Scientist: The surface this binder covers on RutB, the peroxyureidoacrylate/ureidoacrylate amidohydrolase, is a patch of helices and loops mixing hydrophobic and polar side chains.

The target sequence is: MAIPTYSTDVSALVLVDVLNDFLAEDGKINSLIREQIENVGLIENLLRLLSGARAASLPIFYAPHGLHEHSFDDVKYVPVRMQGAMQNHIFWEGEYGSDFYEPLRPHDGDTVVGRHRTFNAFMGTDLDAQLKKRGIEKVILAGLTSHTCVEGTGRHATEAGYHLTFLKDAVAEFTPVAHKMAVEISYPTFGHEVLTVDQFLASVRQSGQ

The starting 66-residue minibinder is: MSREEENREMIEEARRILEAADENGESLDPEDYLHVGTLLVTLFWREPGNAEVRRLVRLFERVRGR

Modelled complex:
Amino acid sequence: MAIPTYSTDVSALVLVDVLNDFLAEDGKINSLIREQIENVGLIENLLRLLSGARAASLPIFYAPHGLHEHSFDDVKYVPVRMQGAMQNHIFWEGEYGSDFYEPLRPHDGDTVVGRHRTFNAFMGTDLDAQLKKRGIEKVILAGLTSHTCVEGTGRHATEAGYHLTFLKDAVAEFTPVAHKMAVEISYPTFGHEVLTVDQFLASVRQSGQ
Amino acid sequence: MSREEENREMIEEARRILEAADENGESLDPEDYLHVGTLLVTLFWREPGNAEVRRLVRLFERVRGR
Repeated sequence: MAIPTYSTDVSALVLVDVLNDFLAEDGKINSLIREQIENVGLIENLLRLLSGARAASLPIFYAPHGLHEHSFDDVKYVPVRMQGAMQNHIFWEGEYGSDFYEPLRPHDGDTVVGRHRTFNAFMGTDLDAQLKKRGIEKVILAGLTSHTCVEGTGRHATEAGYHLTFLKDAVAEFTPVAHKMAVEISYPTFGHEVLTVDQFLASVRQSGQ
Repeated sequence: MSREEENREMIEEARRILEAADENGESLDPEDYLHVGTLLVTLFWREPGNAEVRRLVRLFERVRGR
């Protein structure tokens, strides 16, 4: 069936965790994910996505992870993955690893939301408030990783009542198995659409067109 | 098997495969690359601060690059 139209009045790209620890050659976890990033063509696809989105004046939101010494002071049962992240200073606020990967950096007019600390860019952040302030009804997700923050954010978006699109060639994961499970199982389960970057960009319509 | 015993076995397996490849001056074939990469990602998150895991990640990078 036909791909839906994405009007820039009600549609937003949400770019999850495009940070140096993942994407920079000297990022703390880049060596563990680098091959998969290359196999997907992730950086090239994200650059094309951002270029097309900006040319169409599509709202763009950056949803960064970020941790600090007190990130889990209020949490009785810290997730095991986050205990490791805390100890290794992954996405540590104030350090290079938590900065945006420069080629993908926010531009003027983009929105940067508050840092999330687990697997869900909505939880404990202003993402929902910022999307609603802009009248957003359709969320399009890209970024890292396929089965964690991207999937977790997407599951929240669908349950919160947004139309949800995952961009299957604009996500990457540490292992091919986890990536395949996310793209082939999770995304069709939770998302209204699973598209490529090019399919999505072809379906964007500017306000007044 | 306890989580600690499981981690130890994973470390030993990753070490064995990586050190053999390094000694022979060879990159890993795709199957070993995937297997070792999966072990190291798992260990990286389970064993924060483990110096041997960090060493094996560095060795993985060297063997991968040839």

Colleague: The binder's second helix lays Val41, Phe44 and Trp45 over a patch that includes target Ile29, Leu32 and Phe174, while its third helix passes target Arg34. The structures are modeled, so every binding effect is a prediction, not a measurement.

Scientist: Binder Val57, in the third helix, rests against target Leu32. What is the expected effect of V57I?

Colleague: Essentially none, so the starting design remains the current lead. Isoleucine meets the same leucine, and binder Tyr33 gains a hydrogen bond to target Glu35, without evident benefit.

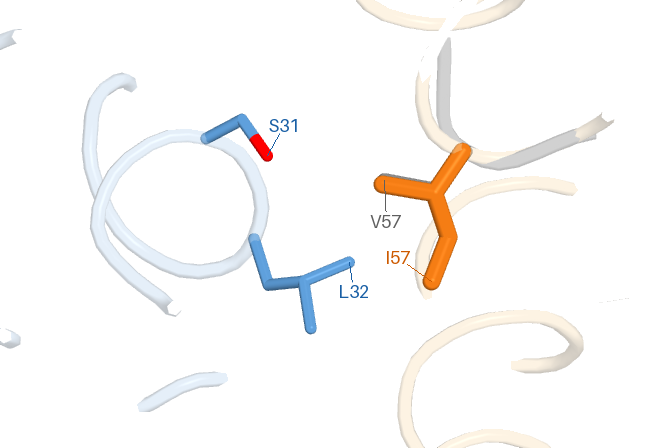
V57I beside target Ser31 and Leu32, with the old side chain gray, the new one orange and target residues blue. Only one of the repeated predictions is pictured each time, with dashes for its possible hydrogen bonds; a bond that most other predictions lack is treated as absent in the text.

Scientist: Binder Phe44 contacts target Ile29, Leu32, Asn88 and Ile90. Binder Pro48, in a loop, contacts target Gly84 and Gln87, with a backbone hydrogen bond to the latter. What happens with F44Y/P48I?

Colleague: Predicted binding deteriorates, and the variant has no reliable placement on the target. Burying a hydroxyl may be costly, but neither mutation can be blamed alone.

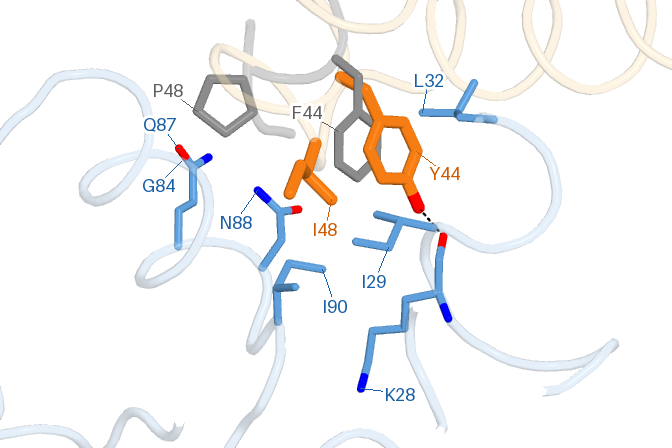
F44Y/P48I with target Ile29, Leu32, Gln87, Asn88 and Ile90.

Scientist: Binder Trp45 touches target Ile29, Arg81, Ala85 and Phe174. Is W45M/P48D, which also replaces that proline, likely to hurt?

Colleague: Yes, it is predicted to. No dependable bound arrangement emerges. Losing the broad ring or adding a charge could be responsible.

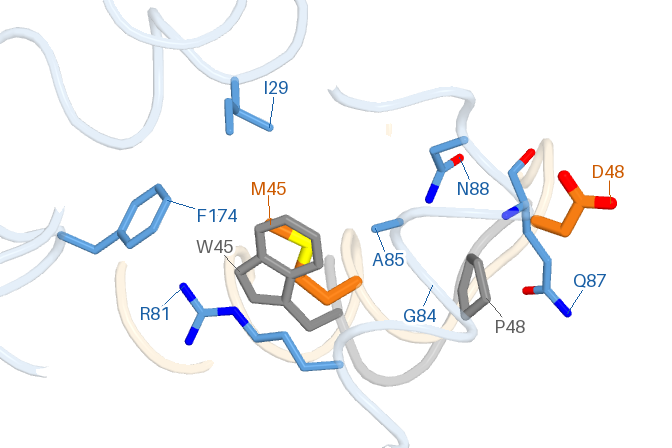
W45M/P48D with target Ile29, Arg81, Gln87 and Phe174.

Scientist: Binder Glu9, in the first helix, has no lasting target contact. True or false: E9A binds about as well as the current lead?

Colleague: True, as modeled, so it is not kept. Alanine also stays clear of the target.

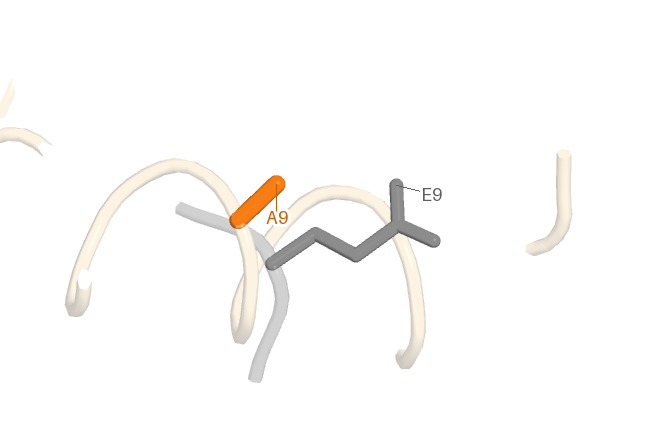
E9A, with no target residue close enough to draw.

Scientist: Is P48G, replacing just the proline against target Gly84 and Gln87, tolerated without loss of affinity?

Colleague: Yes, predicted affinity even improves, making this the current lead. Glycine only grazes target Gln87 and Asn88, so contacts don't explain the gain. Its flexibility may let the loop settle better.

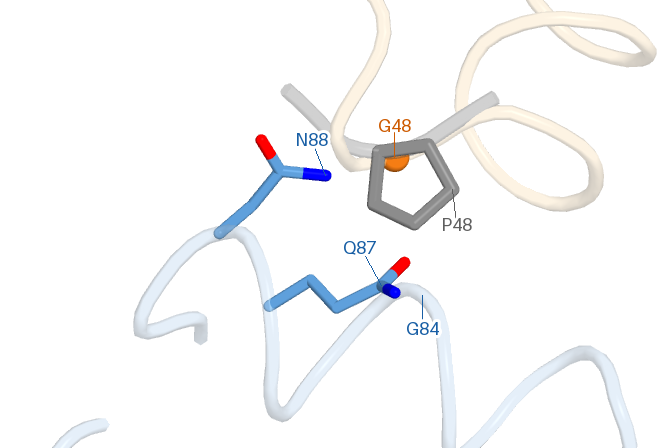
P48G with target Gly84, Gln87 and Asn88.

Scientist: Next door, binder Gly49 brushes target Gln87. What should G49E do?

Colleague: It is expected to diminish binding. Glutamate lies against that glutamine, and binder Trp45 gains contact with target Ile90. Perhaps the loop needs glycine's backbone freedom more than extra contact.

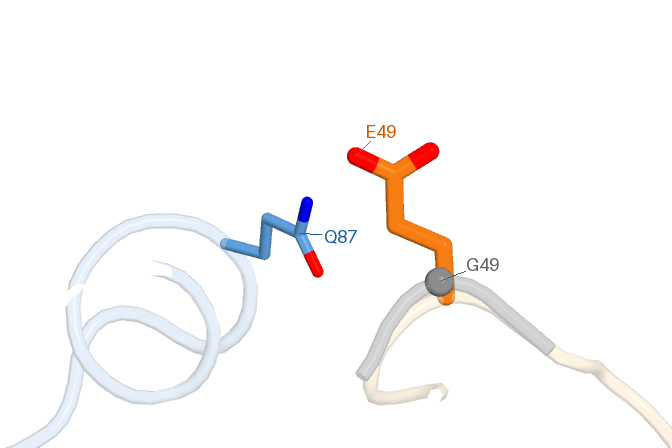
G49E beside target Gln87.

Scientist: Binder Gly65, late in the third helix, makes no persistent target contact. What happens with G65R?

Colleague: Modeled binding improves, and the mutation is carried forward. Arginine finds no steady partner in this variant either, so contacts offer no explanation. It may favor the helix more than glycine does.

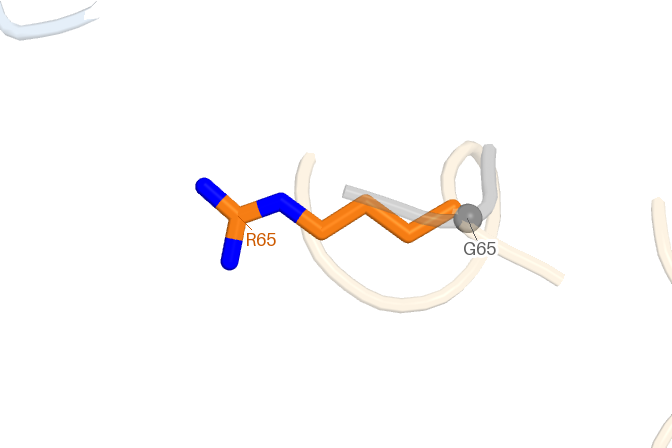
G65R, with no target residue near enough to show.

Scientist: Binder Arg54 hydrogen-bonds to target Asn88 and the backbone of target Gln87. Binder Arg64 sits near another positive charge, target Arg34. Is R54K/R64M likely to hurt?

Colleague: Yes, the predicted loss is large. Lysine barely reaches target Asn88, and methionine skims target Glu35. Contacts shift elsewhere too, with binder Thr38 leaving target Thr175. The lost hydrogen bonds are a plausible cause, though this pair alone cannot establish that.

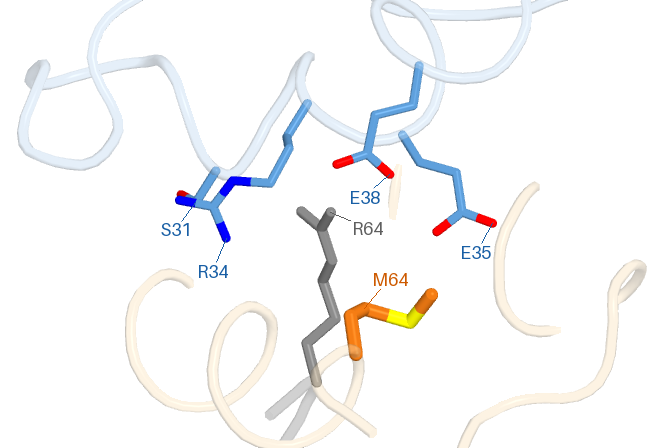
The R64M mutation with target Ser31, Arg34, Glu35 and Glu38.

Scientist: Binder Glu61, in the third helix, now leans on target Ser31. True or false: E61N binds about equally?

Colleague: False; it is computed to bind worse. Asparagine keeps the serine contact, suggesting that the negative charge near target Arg34 matters.

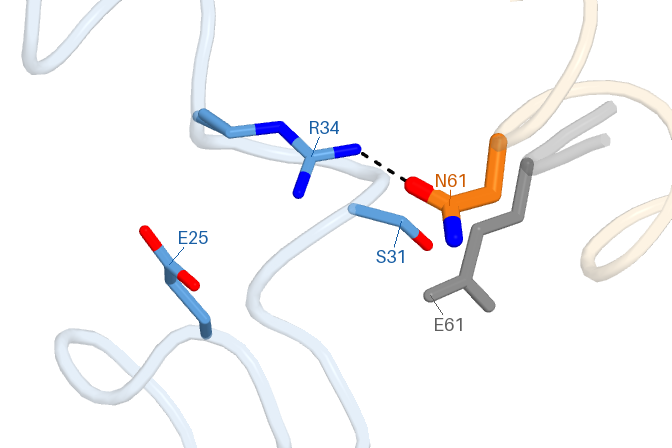
E61N with target Glu25, Ser31 and Arg34.

Scientist: Is R64M tolerated alone, removing the binder's positive charge beside target Arg34?

Colleague: No, predicted affinity falls. Methionine holds no steady contact, and the cause is unclear. The loss is smaller than with R54K/R64M, suggesting that R54K adds harm there.

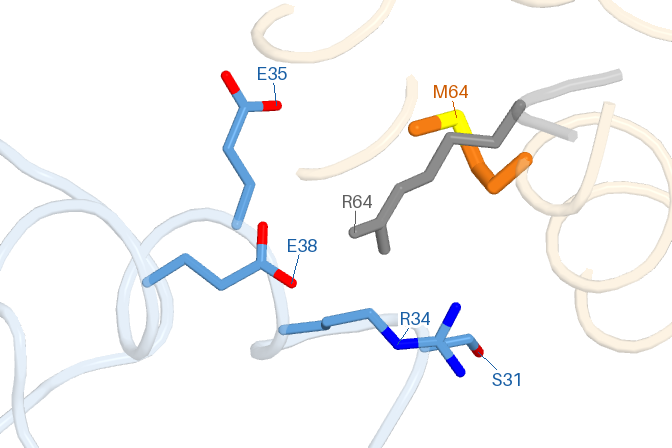
R64M with target Ser31, Arg34, Glu35 and Glu38.

Scientist: Back to binder Glu61, against target Ser31. What is expected of E61D?

Colleague: It is expected to enhance binding, and becomes the current lead. Aspartate keeps the serine contact and forms a salt bridge with target Arg34. The shorter side chain probably positions the charge better.

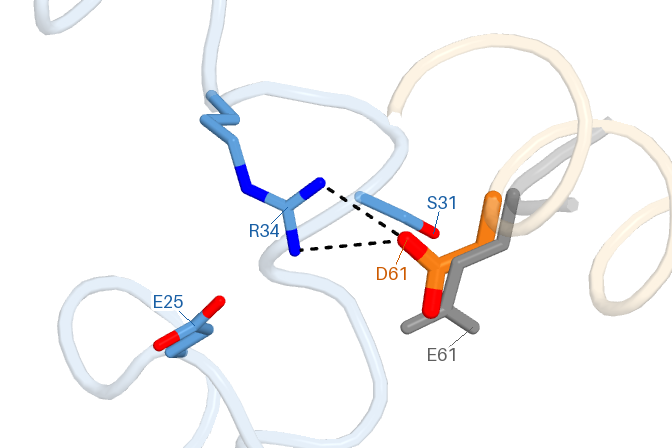
E61D with target Glu25, Ser31 and Arg34.

Scientist: Binder Ser27 lies in a loop with no regular target contact. What happens with S27R?

Colleague: Predicted binding stays level, so serine stays. Arginine likewise finds no partner, presumably being too far away.

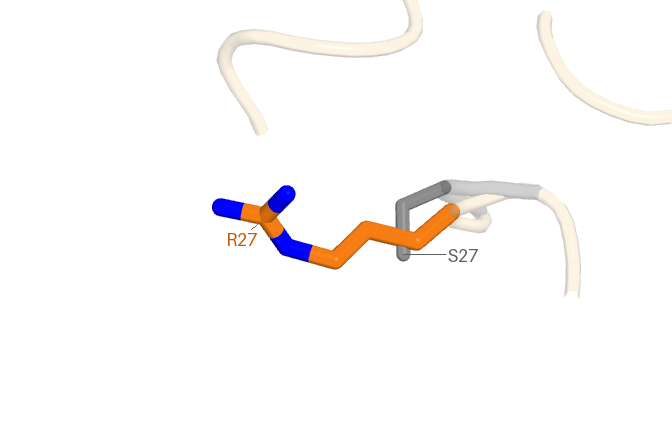
S27R, with no target residue within drawing range.

Scientist: Binder Trp45 now covers target Ile29, Arg81, Gly84, Ala85 and Phe174. Is W45Y likely to hurt?

Colleague: Yes, modeled binding is far worse. Tyrosine keeps all those partners except the isoleucine. Its smaller ring probably fills this site less well.

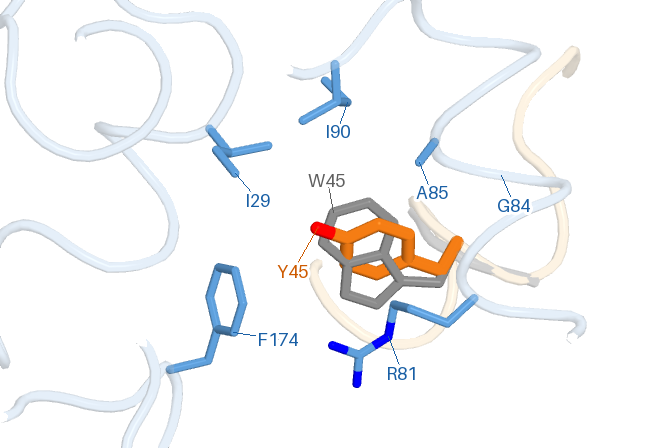
W45Y with target Ile29, Arg81, Gly84, Ala85 and Phe174.

Scientist: In the current lead, binder Arg64 forms a salt bridge with target Glu38. True or false: R64M binds about equally here?

Colleague: True, by prediction, and the current lead stands. Methionine just grazes target Glu35. New contacts, including a salt bridge from binder Arg65 to target Glu25, may offset the lost one.

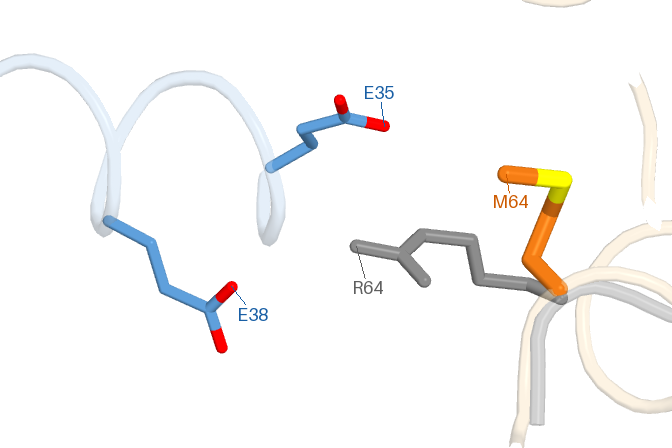
R64M with target Glu35 and Glu38.

Scientist: In the binder's second helix, Leu34 touches target Pro176, while Gly37 has no stable contact. Is L34E/G37S tolerated?

Colleague: Yes, computed affinity even rises, and both are kept. Binder Glu34 contacts target Pro176 and Val177, hydrogen-bonding to the valine's backbone. Serine lightly touches target Phe174, Thr175 and Pro176. Binder Tyr33 gains contacts with target Gln36 and Pro176, while some others disappear. Glutamate may suit the exposed backbone amides where that target helix begins, but neither mutation earns separate credit.

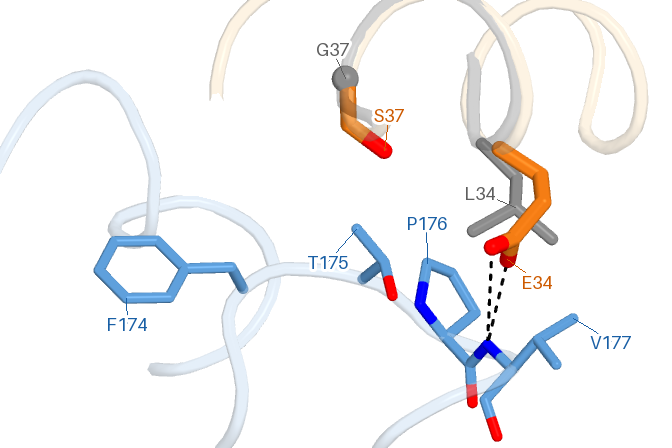
L34E/G37S with target Phe174, Thr175, Pro176 and Val177, the old binder laid onto the new pose.

Scientist: Binder Val57 still meets target Leu32, and binder Arg64 now lies against target Arg34 and Glu35. What should V57I/R64M do?

Colleague: It is expected to enhance binding, giving a new current lead. Isoleucine keeps target Leu32 and methionine settles on target Glu35, although binder Trp45 loses target Ile29 and Ile90. Relieving charge repulsion may help, but neither mutation helps alone in earlier designs, so the gain seems to depend on their combination or surroundings.

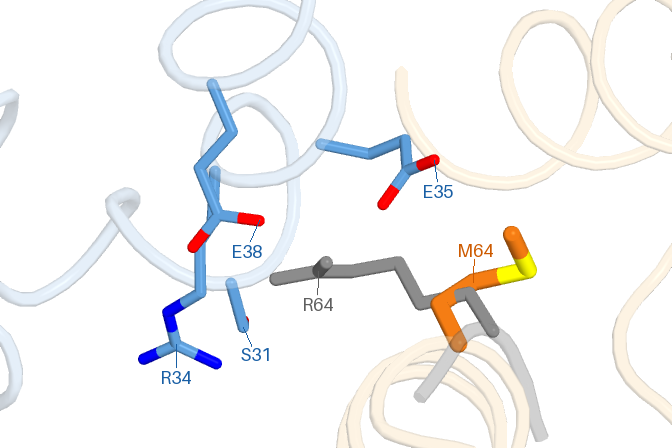
The R64M mutation with target Ser31, Arg34, Glu35 and Glu38.

Scientist: Binder Glu34 touches target Pro176 and Val177, with that backbone hydrogen bond. What happens with E34K?

Colleague: Predicted binding deteriorates. Lysine retains only the proline contact, and binder Tyr33 no longer packs against target Gln36. Lysine's side chain cannot accept a backbone amide's hydrogen bond, which likely contributes.

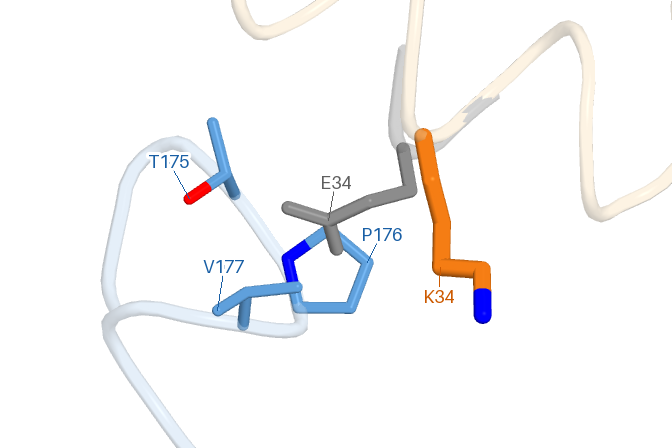
E34K with target Thr175, Pro176 and Val177.

Scientist: Which design comes out best overall?

Colleague: The one carrying L34E/G37S/P48G/V57I/E61D/R64M/G65R. It is predicted to bind far better than the start, with a confidently modeled interface.

Its sequence is: MSREEENREMIEEARRILEAADENGESLDPEDYEHVSTLLVTLFWREGGNAEVRRLIRLFDRVMRR

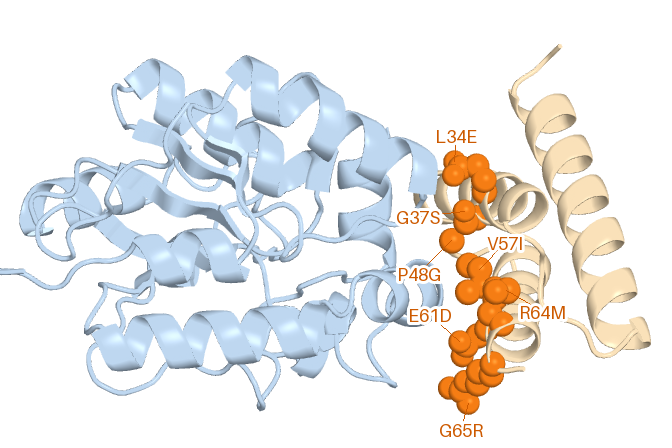
The final complex, with the target pale blue, the binder pale orange and side chains differing from the start as orange spheres.

Scientist: What does this target want from a binder?

Colleague: The predictions favor a hydrophobic center: binder Val41, Phe44 and Ile57 around target Leu32, with valine also serviceable at 57, and the large ring of binder Trp45 against target Arg81, Gly84, Ala85 and Phe174.

Around it, they favor two acidic binder residues, Glu34 at the backbone of target Val177 and Asp61 at target Arg34. Binder Tyr33 hydrogen-bonds to target Gln36, and binder Arg65 pairs with target Glu25. Binder Met64 suits target Glu35 only in some settings.

On the binder, the predictions also favor glycines at 48 and 49, and probably keeping Arg54. They argue against shrinking Trp45, neutralizing position 61, or placing lysine at 34 or glutamate at 49.